Scientist: The target is RsbS, a bacterial negative regulator of sigma-B: MEGVLHAGGTPIVTITGCVIVAIRDDLDDQSVMHLQDELVEEVARRGARGVIIDISALEIVDTFAGRMIGSMAQMARMMNARTILVGMRPAVAMTLVELGMTLVGVETALNADKAMNLIVNDLPPVALAQ

The starting binder is an 80-residue miniprotein: SLEERLFRQARKDFDNTFAQDLKQVAKLVGLDKEEAKSLEFRQEVAKDYIKHIKARGGPELEPYVAAGKEVLREIEAEMQ

The predicted pose of the binder on its target:
């Protein structure tokens, strides 16, 4: 049975070699740092081939949340884990665009099921398809 | 008239920005090609865009609200 880890109330789940983290809307600076540390440790411990960052709980995003999301994705990529951001609401995406935060280099997919499929089957990113 | 010219300019500006933002929003959300083209997605983005413009306020933005509402009506007409 693959485990569930709660980092300050944020679950980190490992399924089929993919680490899945669900971002809560109440994270502050300290909680984010602990989550990042635990994410890195879990990826290393499992030898994870993929990280799925689920932000479906975020209804509102600011520059802090945008930078946090980008930082987590970058850290996971440095560990050679394919990192896919999922669950972004269109309203949140529009706010990021307005803030000039396009999350360069961050792969996205509609939801965790699609992201898992991309990772498990080594499929090309959705955004690169026409 | 001045009002007509301001609206035409606002509609042109809206169309350009909306097209660019649709692409960036679709990429951030992780939509595939068909999802990004859907009228439901375009409708949602247009509604939020109008909401953002209205929240900024001011009489100088009225032509942009009108342009956005026109675009939204066109999307909704195509959906019927």
């Amino acid at each position: 049975m693959e485990g569930v880890l709660h980092a300050g109330g944020t679950p980190i789940v490992t399924i089929t070699g993919c680490v899945i983290v669900a971002i809560r809307d109440d994270l502050d600076d300290q909680s984010v740092m602990h989550l990042q540390d635990e994410l890195v440790e879990e990826v290393a411990r499992r030898g994870a081939r993929g990280v799925i960052i689920d932000i479906s709980a975020l209804e509102i995003v600011d520059t802090f949340a945008g930078r946090m999301i980008g930082s987590m994705a970058q850290m996971a990529r440095m560990m050679n884990a394919r990192t896919i951001l999922v669950g972004m609401r269109p309203a949140v995406a529009m706010t990021l665009v307005e803030l000039g935060m396009t999350l360069v280099g961050v792969e996205t997919a509609l939801n965790a099921d699609k992201a898992m499929n991309l990772i498990v089957n080594d499929l090309p990113p959705v955004a690169l398809a026409q | 008239s001045l009002e007509e010219r301001l609206f035409r300019q606002a509609r042109k500006d809206f169309d350009n920005t909306f097209a660019q933002d649709l692409k960036q929003v679709a990429k951030l959300v992780g939509l595939d090609k068909e999802e990004a083209k859907s009228l439901e997605f375009r409708q949602e983005v247009a509604k939020d865009y109008i909401k953002h413009i209205k929240a900024r306020g001011g009489p100088e933005l009225e032509p942009y609200v009108a342009a956005g509402k026109e675009v939204l009506r066109e999307i909704e007409a195509e959906m019927q």

Colleague: All structures and binding effects here are predicted from modelled interfaces, not measured.

Scientist: Does L31I, in the binder's loop after helix 1, improve binding?

Colleague: No, predicted binding is worse. Both side chains only graze the target's Leu110 and Val126, while binder Asp48 shifts from target Met94 to Ala91. Isoleucine's branch near the backbone may suit this loop less well.

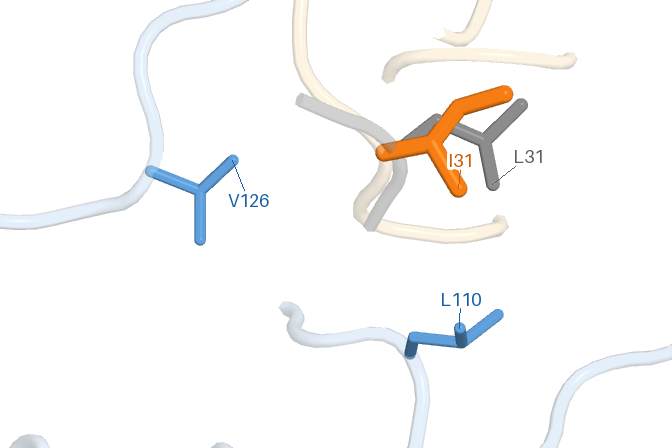
L31I near Leu110 and Val126, with the old side chain gray, the new one orange and target residues blue. Here and below, any dashes link polar atoms that lie close in one sampled model; the description keeps to bonds found in a majority of the models.

Scientist: Would G30V, next door, be a gain or a loss?

Colleague: A large predicted loss. Gly30's backbone hydrogen-bonds to the target's Thr108 and Leu110, whereas the valine variant finds no reliable binding mode. The turn may need glycine's small size or backbone freedom.

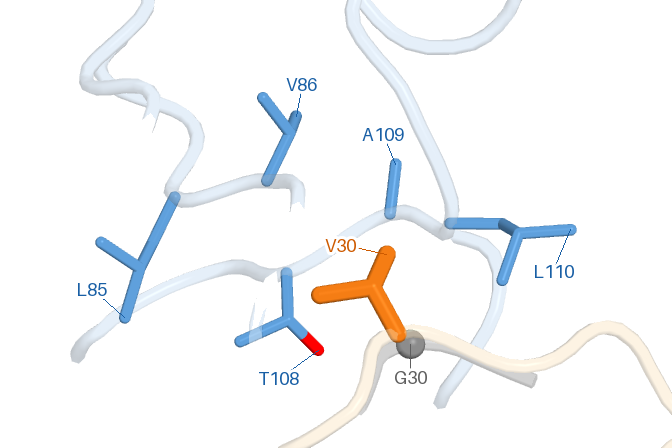
G30V overlaid on the baseline pose, near target Thr108, Ala109 and Leu110.

Scientist: Will the target be bound less tightly after L31R?

Colleague: Yes, far less tightly in the model, with no dependable placement. Leu31 touches the target only lightly, so its shape and hydrophobicity may matter more for supporting the binder's loop.

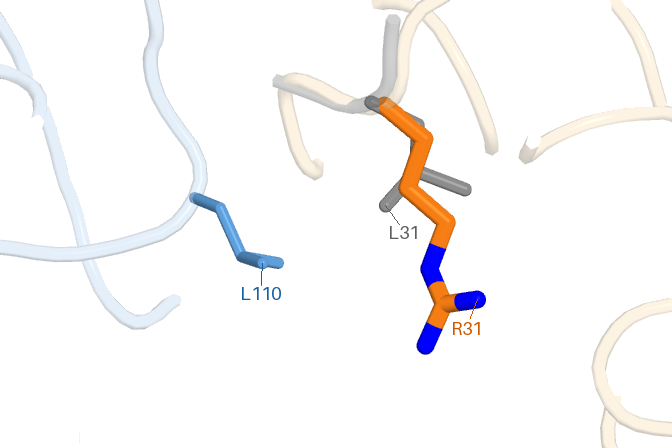
L31R beside target Leu110.

Scientist: What would you expect from D32N, in the same loop?

Colleague: Expect roughly unchanged binding. Asp32 brushes the target's Lys114 and Val126, and asparagine brushes only Val126. The charge seems dispensable, and the starting design remains the baseline.

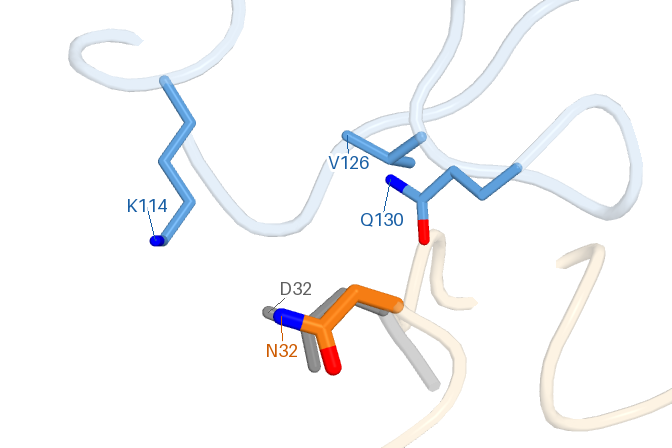
D32N with target Lys114, Val126 and Gln130.

Scientist: Is binding gained or reduced with G30A?

Colleague: Sharply reduced, by prediction. As with valine, no convincing complex forms. Even a methyl group seems too much for the turn that hydrogen-bonds to the target's backbone.

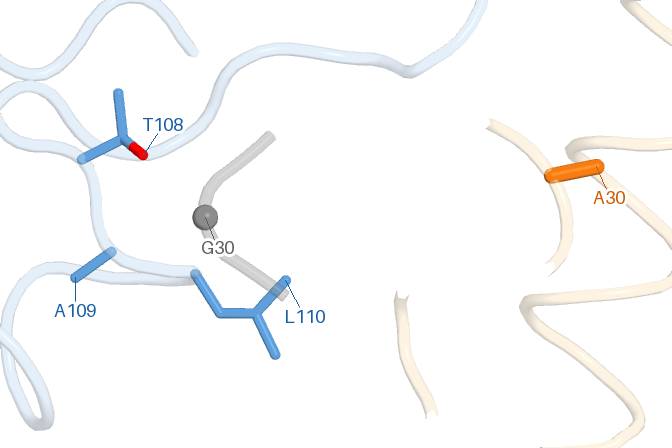
G30A superimposed on the baseline pose, near target Thr108, Ala109 and Leu110.

Scientist: Can V45K, in helix 3, out-bind the baseline?

Colleague: No, it is predicted to fall far short. Val45 rests against the target's Met94, and with lysine the docking becomes uncertain. A charge is probably unwelcome in this greasy contact.

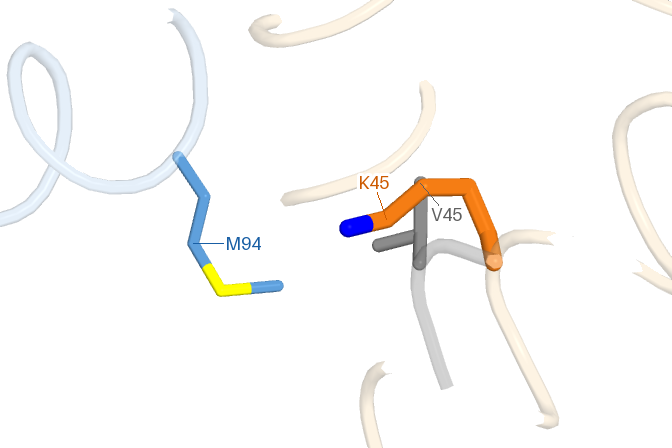
V45K beside target Met94.

Scientist: Does V29S, at the end of helix 1, make binding better?

Colleague: No, computed binding drops. Val29 sits against the target's Pro90, while serine only skims that ring and its neighbours. A small polar group likely covers too little of this nonpolar surface.

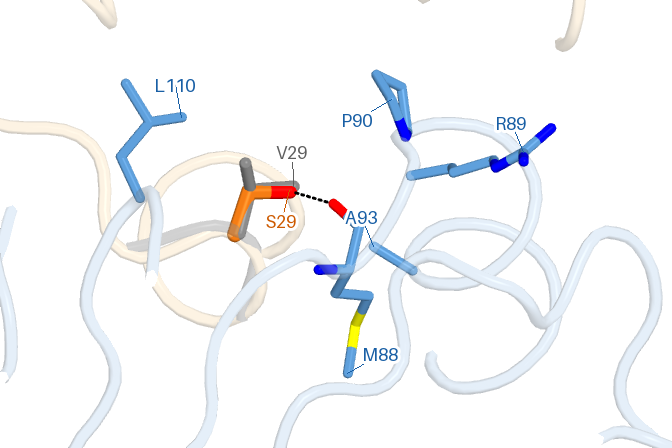
V29S among target Met88, Pro90, Ala93 and Leu110.

Scientist: Is V25L, a helical turn earlier, a gain or a loss?

Colleague: A predicted loss. Leucine keeps valine's contacts with the target's Ala93 and Met94, but the extra bulk seems to shift the binder. Despite new contacts, including a salt bridge from Asp32 to target Lys114, Val29 leaves Pro90, Leu28 leaves Leu103, and Gly30 loses its bond to Leu110.

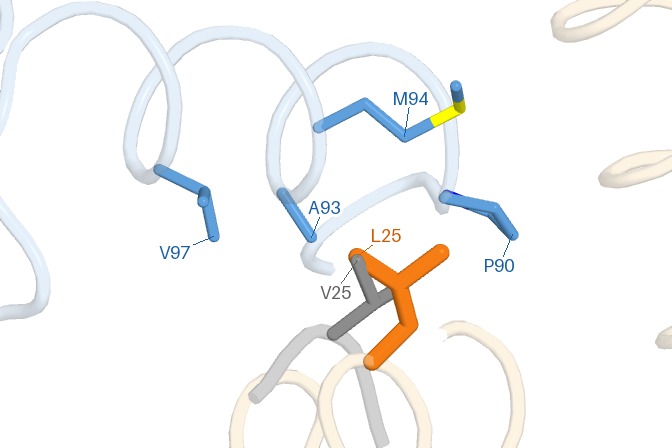
V25L with target Pro90, Ala93, Met94 and Val97.

Scientist: Will E44P, in helix 3, loosen the binder's hold?

Colleague: No, the modelled hold is about equally tight. Glu44 leans on the target's Pro90; proline gives up that contact, and binder Asp48 loses Met94. Why this costs so little is unclear.

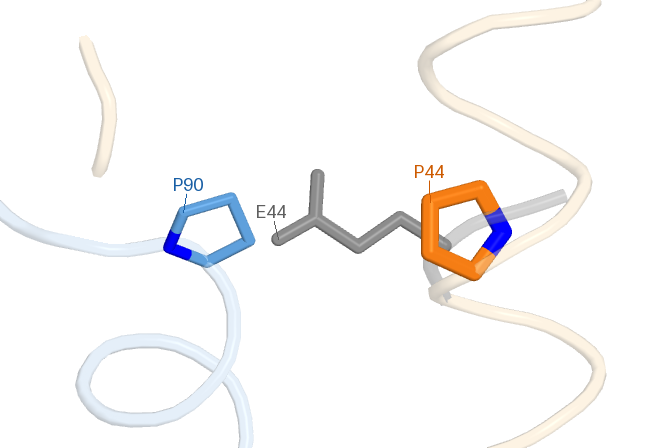
E44P near target Pro90.

Scientist: What should we expect from V29E?

Colleague: Expect much weaker binding, with no settled arrangement on the target. Glutamate brings a charge to where valine covers the target's Pro90. Like serine, it suggests this site prefers a nonpolar partner.

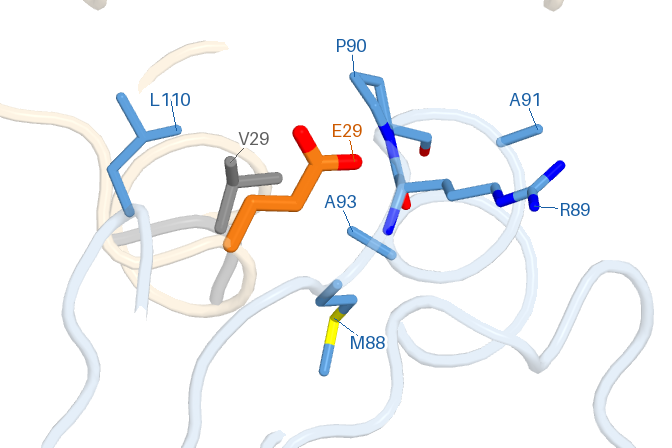
V29E laid onto the baseline pose, near target Met88, Pro90 and Ala93.

Scientist: Does V25Y gain or reduce binding?

Colleague: It greatly reduces predicted binding, leaving no trustworthy pose. Valine fits against the target's Ala93 and Met94, and tyrosine, even larger than leucine, probably crowds them.

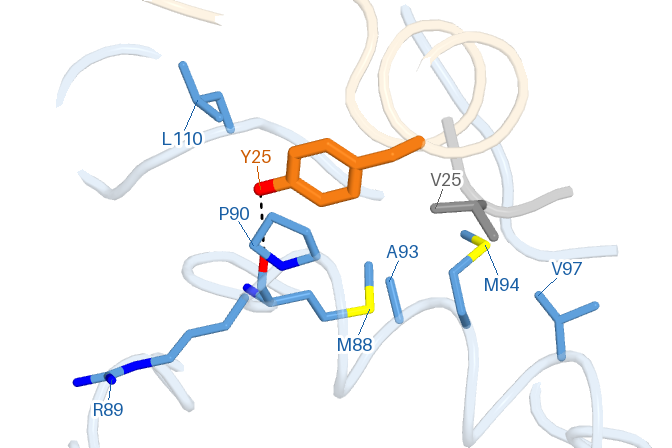
V25Y among target Pro90, Ala93, Met94 and Val97.

Scientist: Can the Y49R variant, changing helix 3, beat the baseline?

Colleague: Yes, by a wide predicted margin. Tyr49 has no lasting target contact, whereas arginine lies against Met94 and forms a salt bridge with Glu98. Its long stem and charged tip suit that pairing of greasy and acidic residues. Binder Asp21, Val25 and Asp48 also gain contacts with Met94, Pro90 and Ala91, respectively. This becomes the baseline.

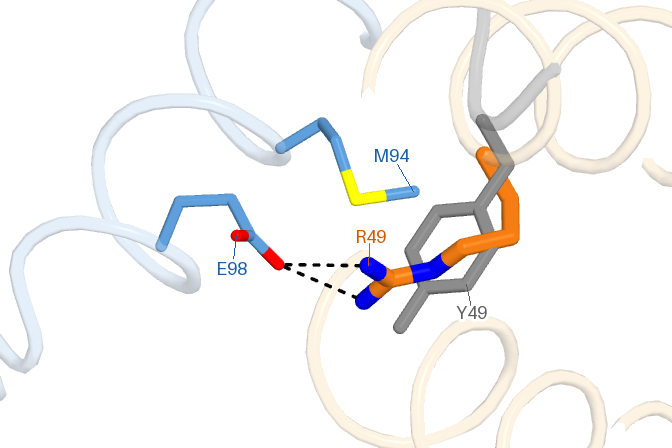
Y49R with target Met94 and Glu98.

Scientist: Does adding E44A improve binding?

Colleague: No, predicted binding falls steeply. Alanine loses glutamate's contact with the target's Pro90, binder Val29 also leaves Pro90, and His52 leaves target Met94. Proline was tolerated here on the earlier baseline, so losing glutamate's contact is not a full explanation.

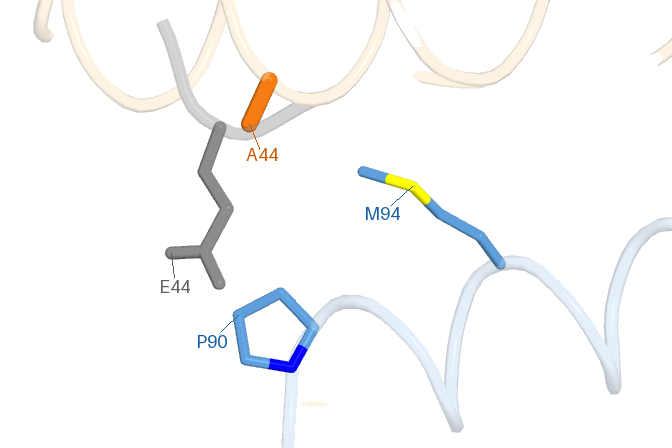
E44A near target Pro90 and Met94.

Scientist: Would D48L, also in helix 3, be a gain or a loss?

Colleague: A predicted gain. Asp48 lies against the target's Ala91 and Met94, and leucine covers these plus Pro90, plausibly a better match for a nonpolar patch. Binder His52 gains a hydrogen bond to Glu98, although Arg49's salt bridge, Val25's Pro90 contact and Gly30's bond to Thr108 go. The mutation joins Y49R in the baseline.

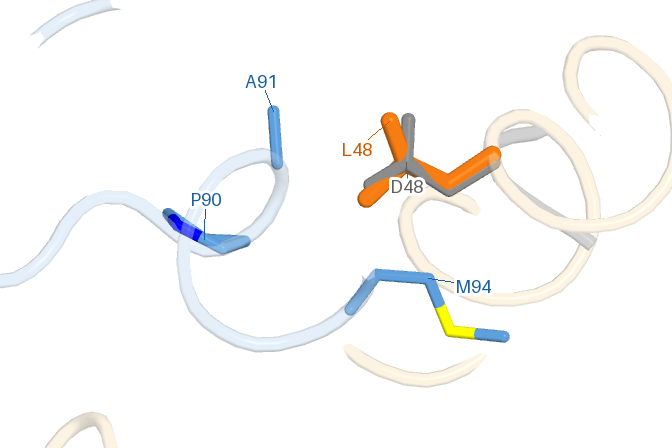
D48L against target Pro90, Ala91 and Met94.

Scientist: Will binding be less tight after E35D, in helix 2?

Colleague: No, it is modelled as tighter. The shorter aspartate gives up Glu35's salt bridge to the target's Lys114. However, binder Arg49 and Arg56 now both pair with Glu98, replacing His52's hydrogen bond, and Val25 regains Pro90. Releasing the peripheral link may let the binder settle better. E35D is carried forward too.

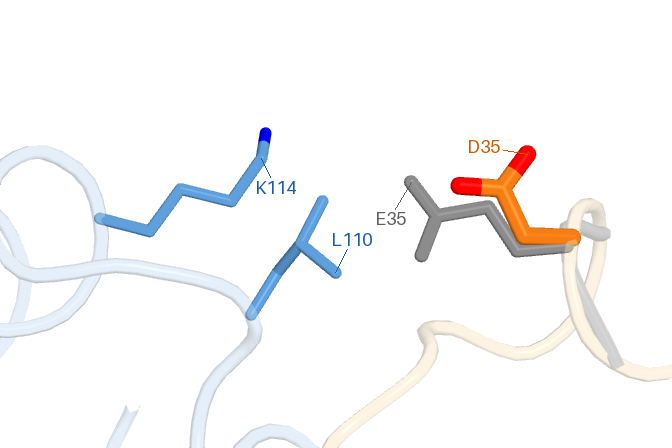
E35D near target Leu110 and Lys114.

Scientist: What would you expect with V29W?

Colleague: Much weaker binding, probably. Tryptophan keeps the contact with the target's Pro90 and adds a hydrogen bond to Met88's backbone. But binder Val25 loses Pro90, Gly30 loses Leu110, and Arg56 loses Glu98, suggesting the large ring displaces the binder.

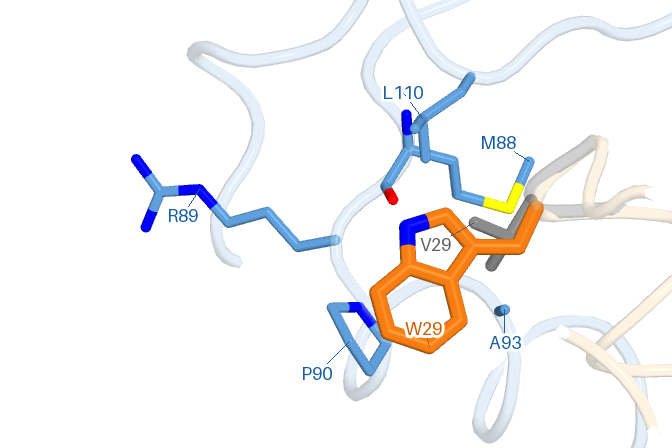
V29W with target Met88, Pro90, Ala93 and Leu110.

Scientist: Is binding gained or reduced by E44F?

Colleague: Heavily reduced in the prediction. Phenylalanine still touches the target's Pro90, but binder Leu48 comes off Pro90 and Ala91, and Gly30's bond to Leu110 breaks. The ring may obstruct neighbouring packing, though no simple size rule covers position 44.

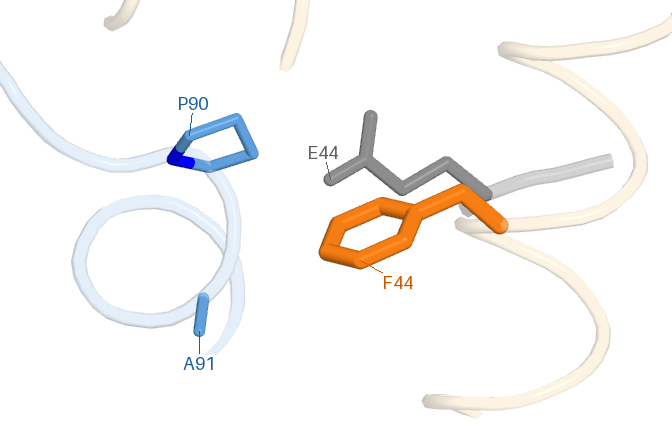
E44F beside target Pro90 and Ala91.

Scientist: Can L28E, in helix 1, outdo the baseline?

Colleague: No, its computed binding falls far short. Leu28 nestles among the target's Met88, Ala93, Thr102 and Leu103. Glutamate keeps only Met88 and Ala93, and binder Arg56 loses its salt bridge to Glu98. Burying a charge in this largely hydrophobic pocket is probably costly.

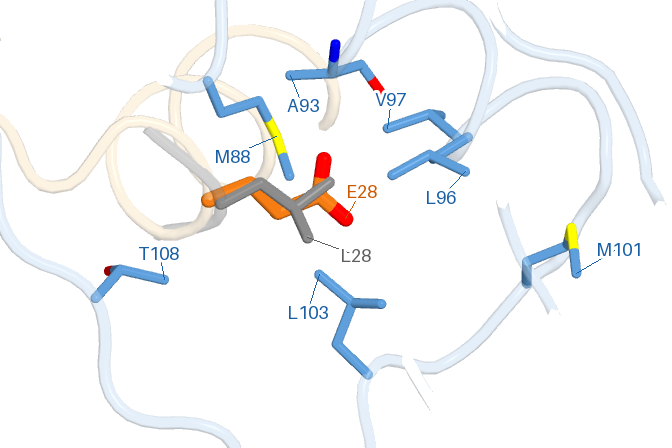
L28E among target Met88, Ala93, Leu96 and Leu103.

Scientist: Does R49I make the binder bind better?

Colleague: No, it is predicted to bind worse. Isoleucine hardly reaches the target's Met94 and cannot pair with Glu98, and Arg56's bridge disappears as well. Like tyrosine, it lacks arginine's combination of reach and charge, so Arg49 stays.

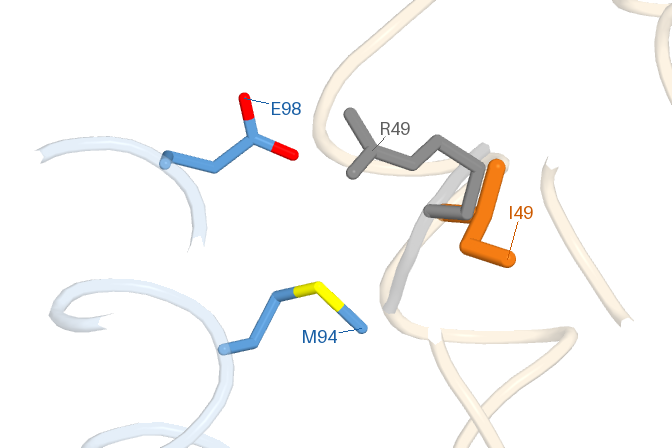
R49I near target Met94 and Glu98.

Scientist: Which design comes out best overall?

Colleague: The one carrying E35D, D48L and Y49R, with a confidently modelled interface and far better predicted binding than the start: SLEERLFRQARKDFDNTFAQDLKQVAKLVGLDKEDAKSLEFRQEVAKLRIKHIKARGGPELEPYVAAGKEVLREIEAEMQ

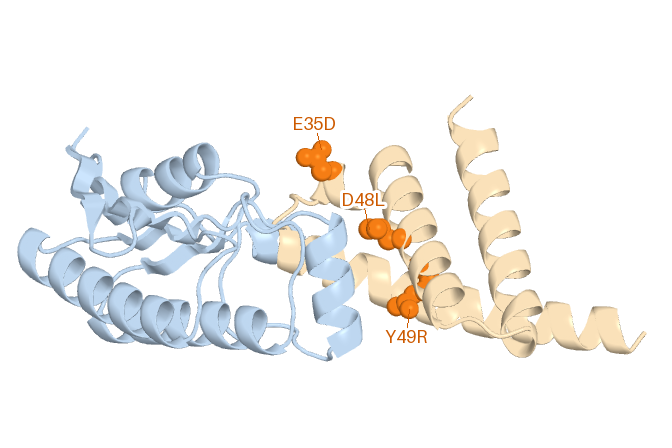
The final complex, with the target pale blue, the binder pale orange and side chains that differ from the start as orange spheres.

Scientist: So what does this target want from a binder?

Colleague: The predictions favor closely fitted nonpolar side chains over the target's Met88, Pro90, Ala91, Ala93, Met94 and Leu103: leucine at binder positions 28 and 48, and valine at 25, 29 and 45. They favor Arg49 reaching across target Met94 to Glu98, supported by Arg56. In the binder's loop, they favor Gly30, whose backbone bonds to target Leu110, followed by Leu31.

Salt bridging to target Lys114 looks expendable, with aspartate preferred at binder position 35. At 44, glutamate does much better than alanine or phenylalanine. The models argue against charges at 28, 29, 31 or 45, extra bulk at 25 or 29, and even a small side chain at 30.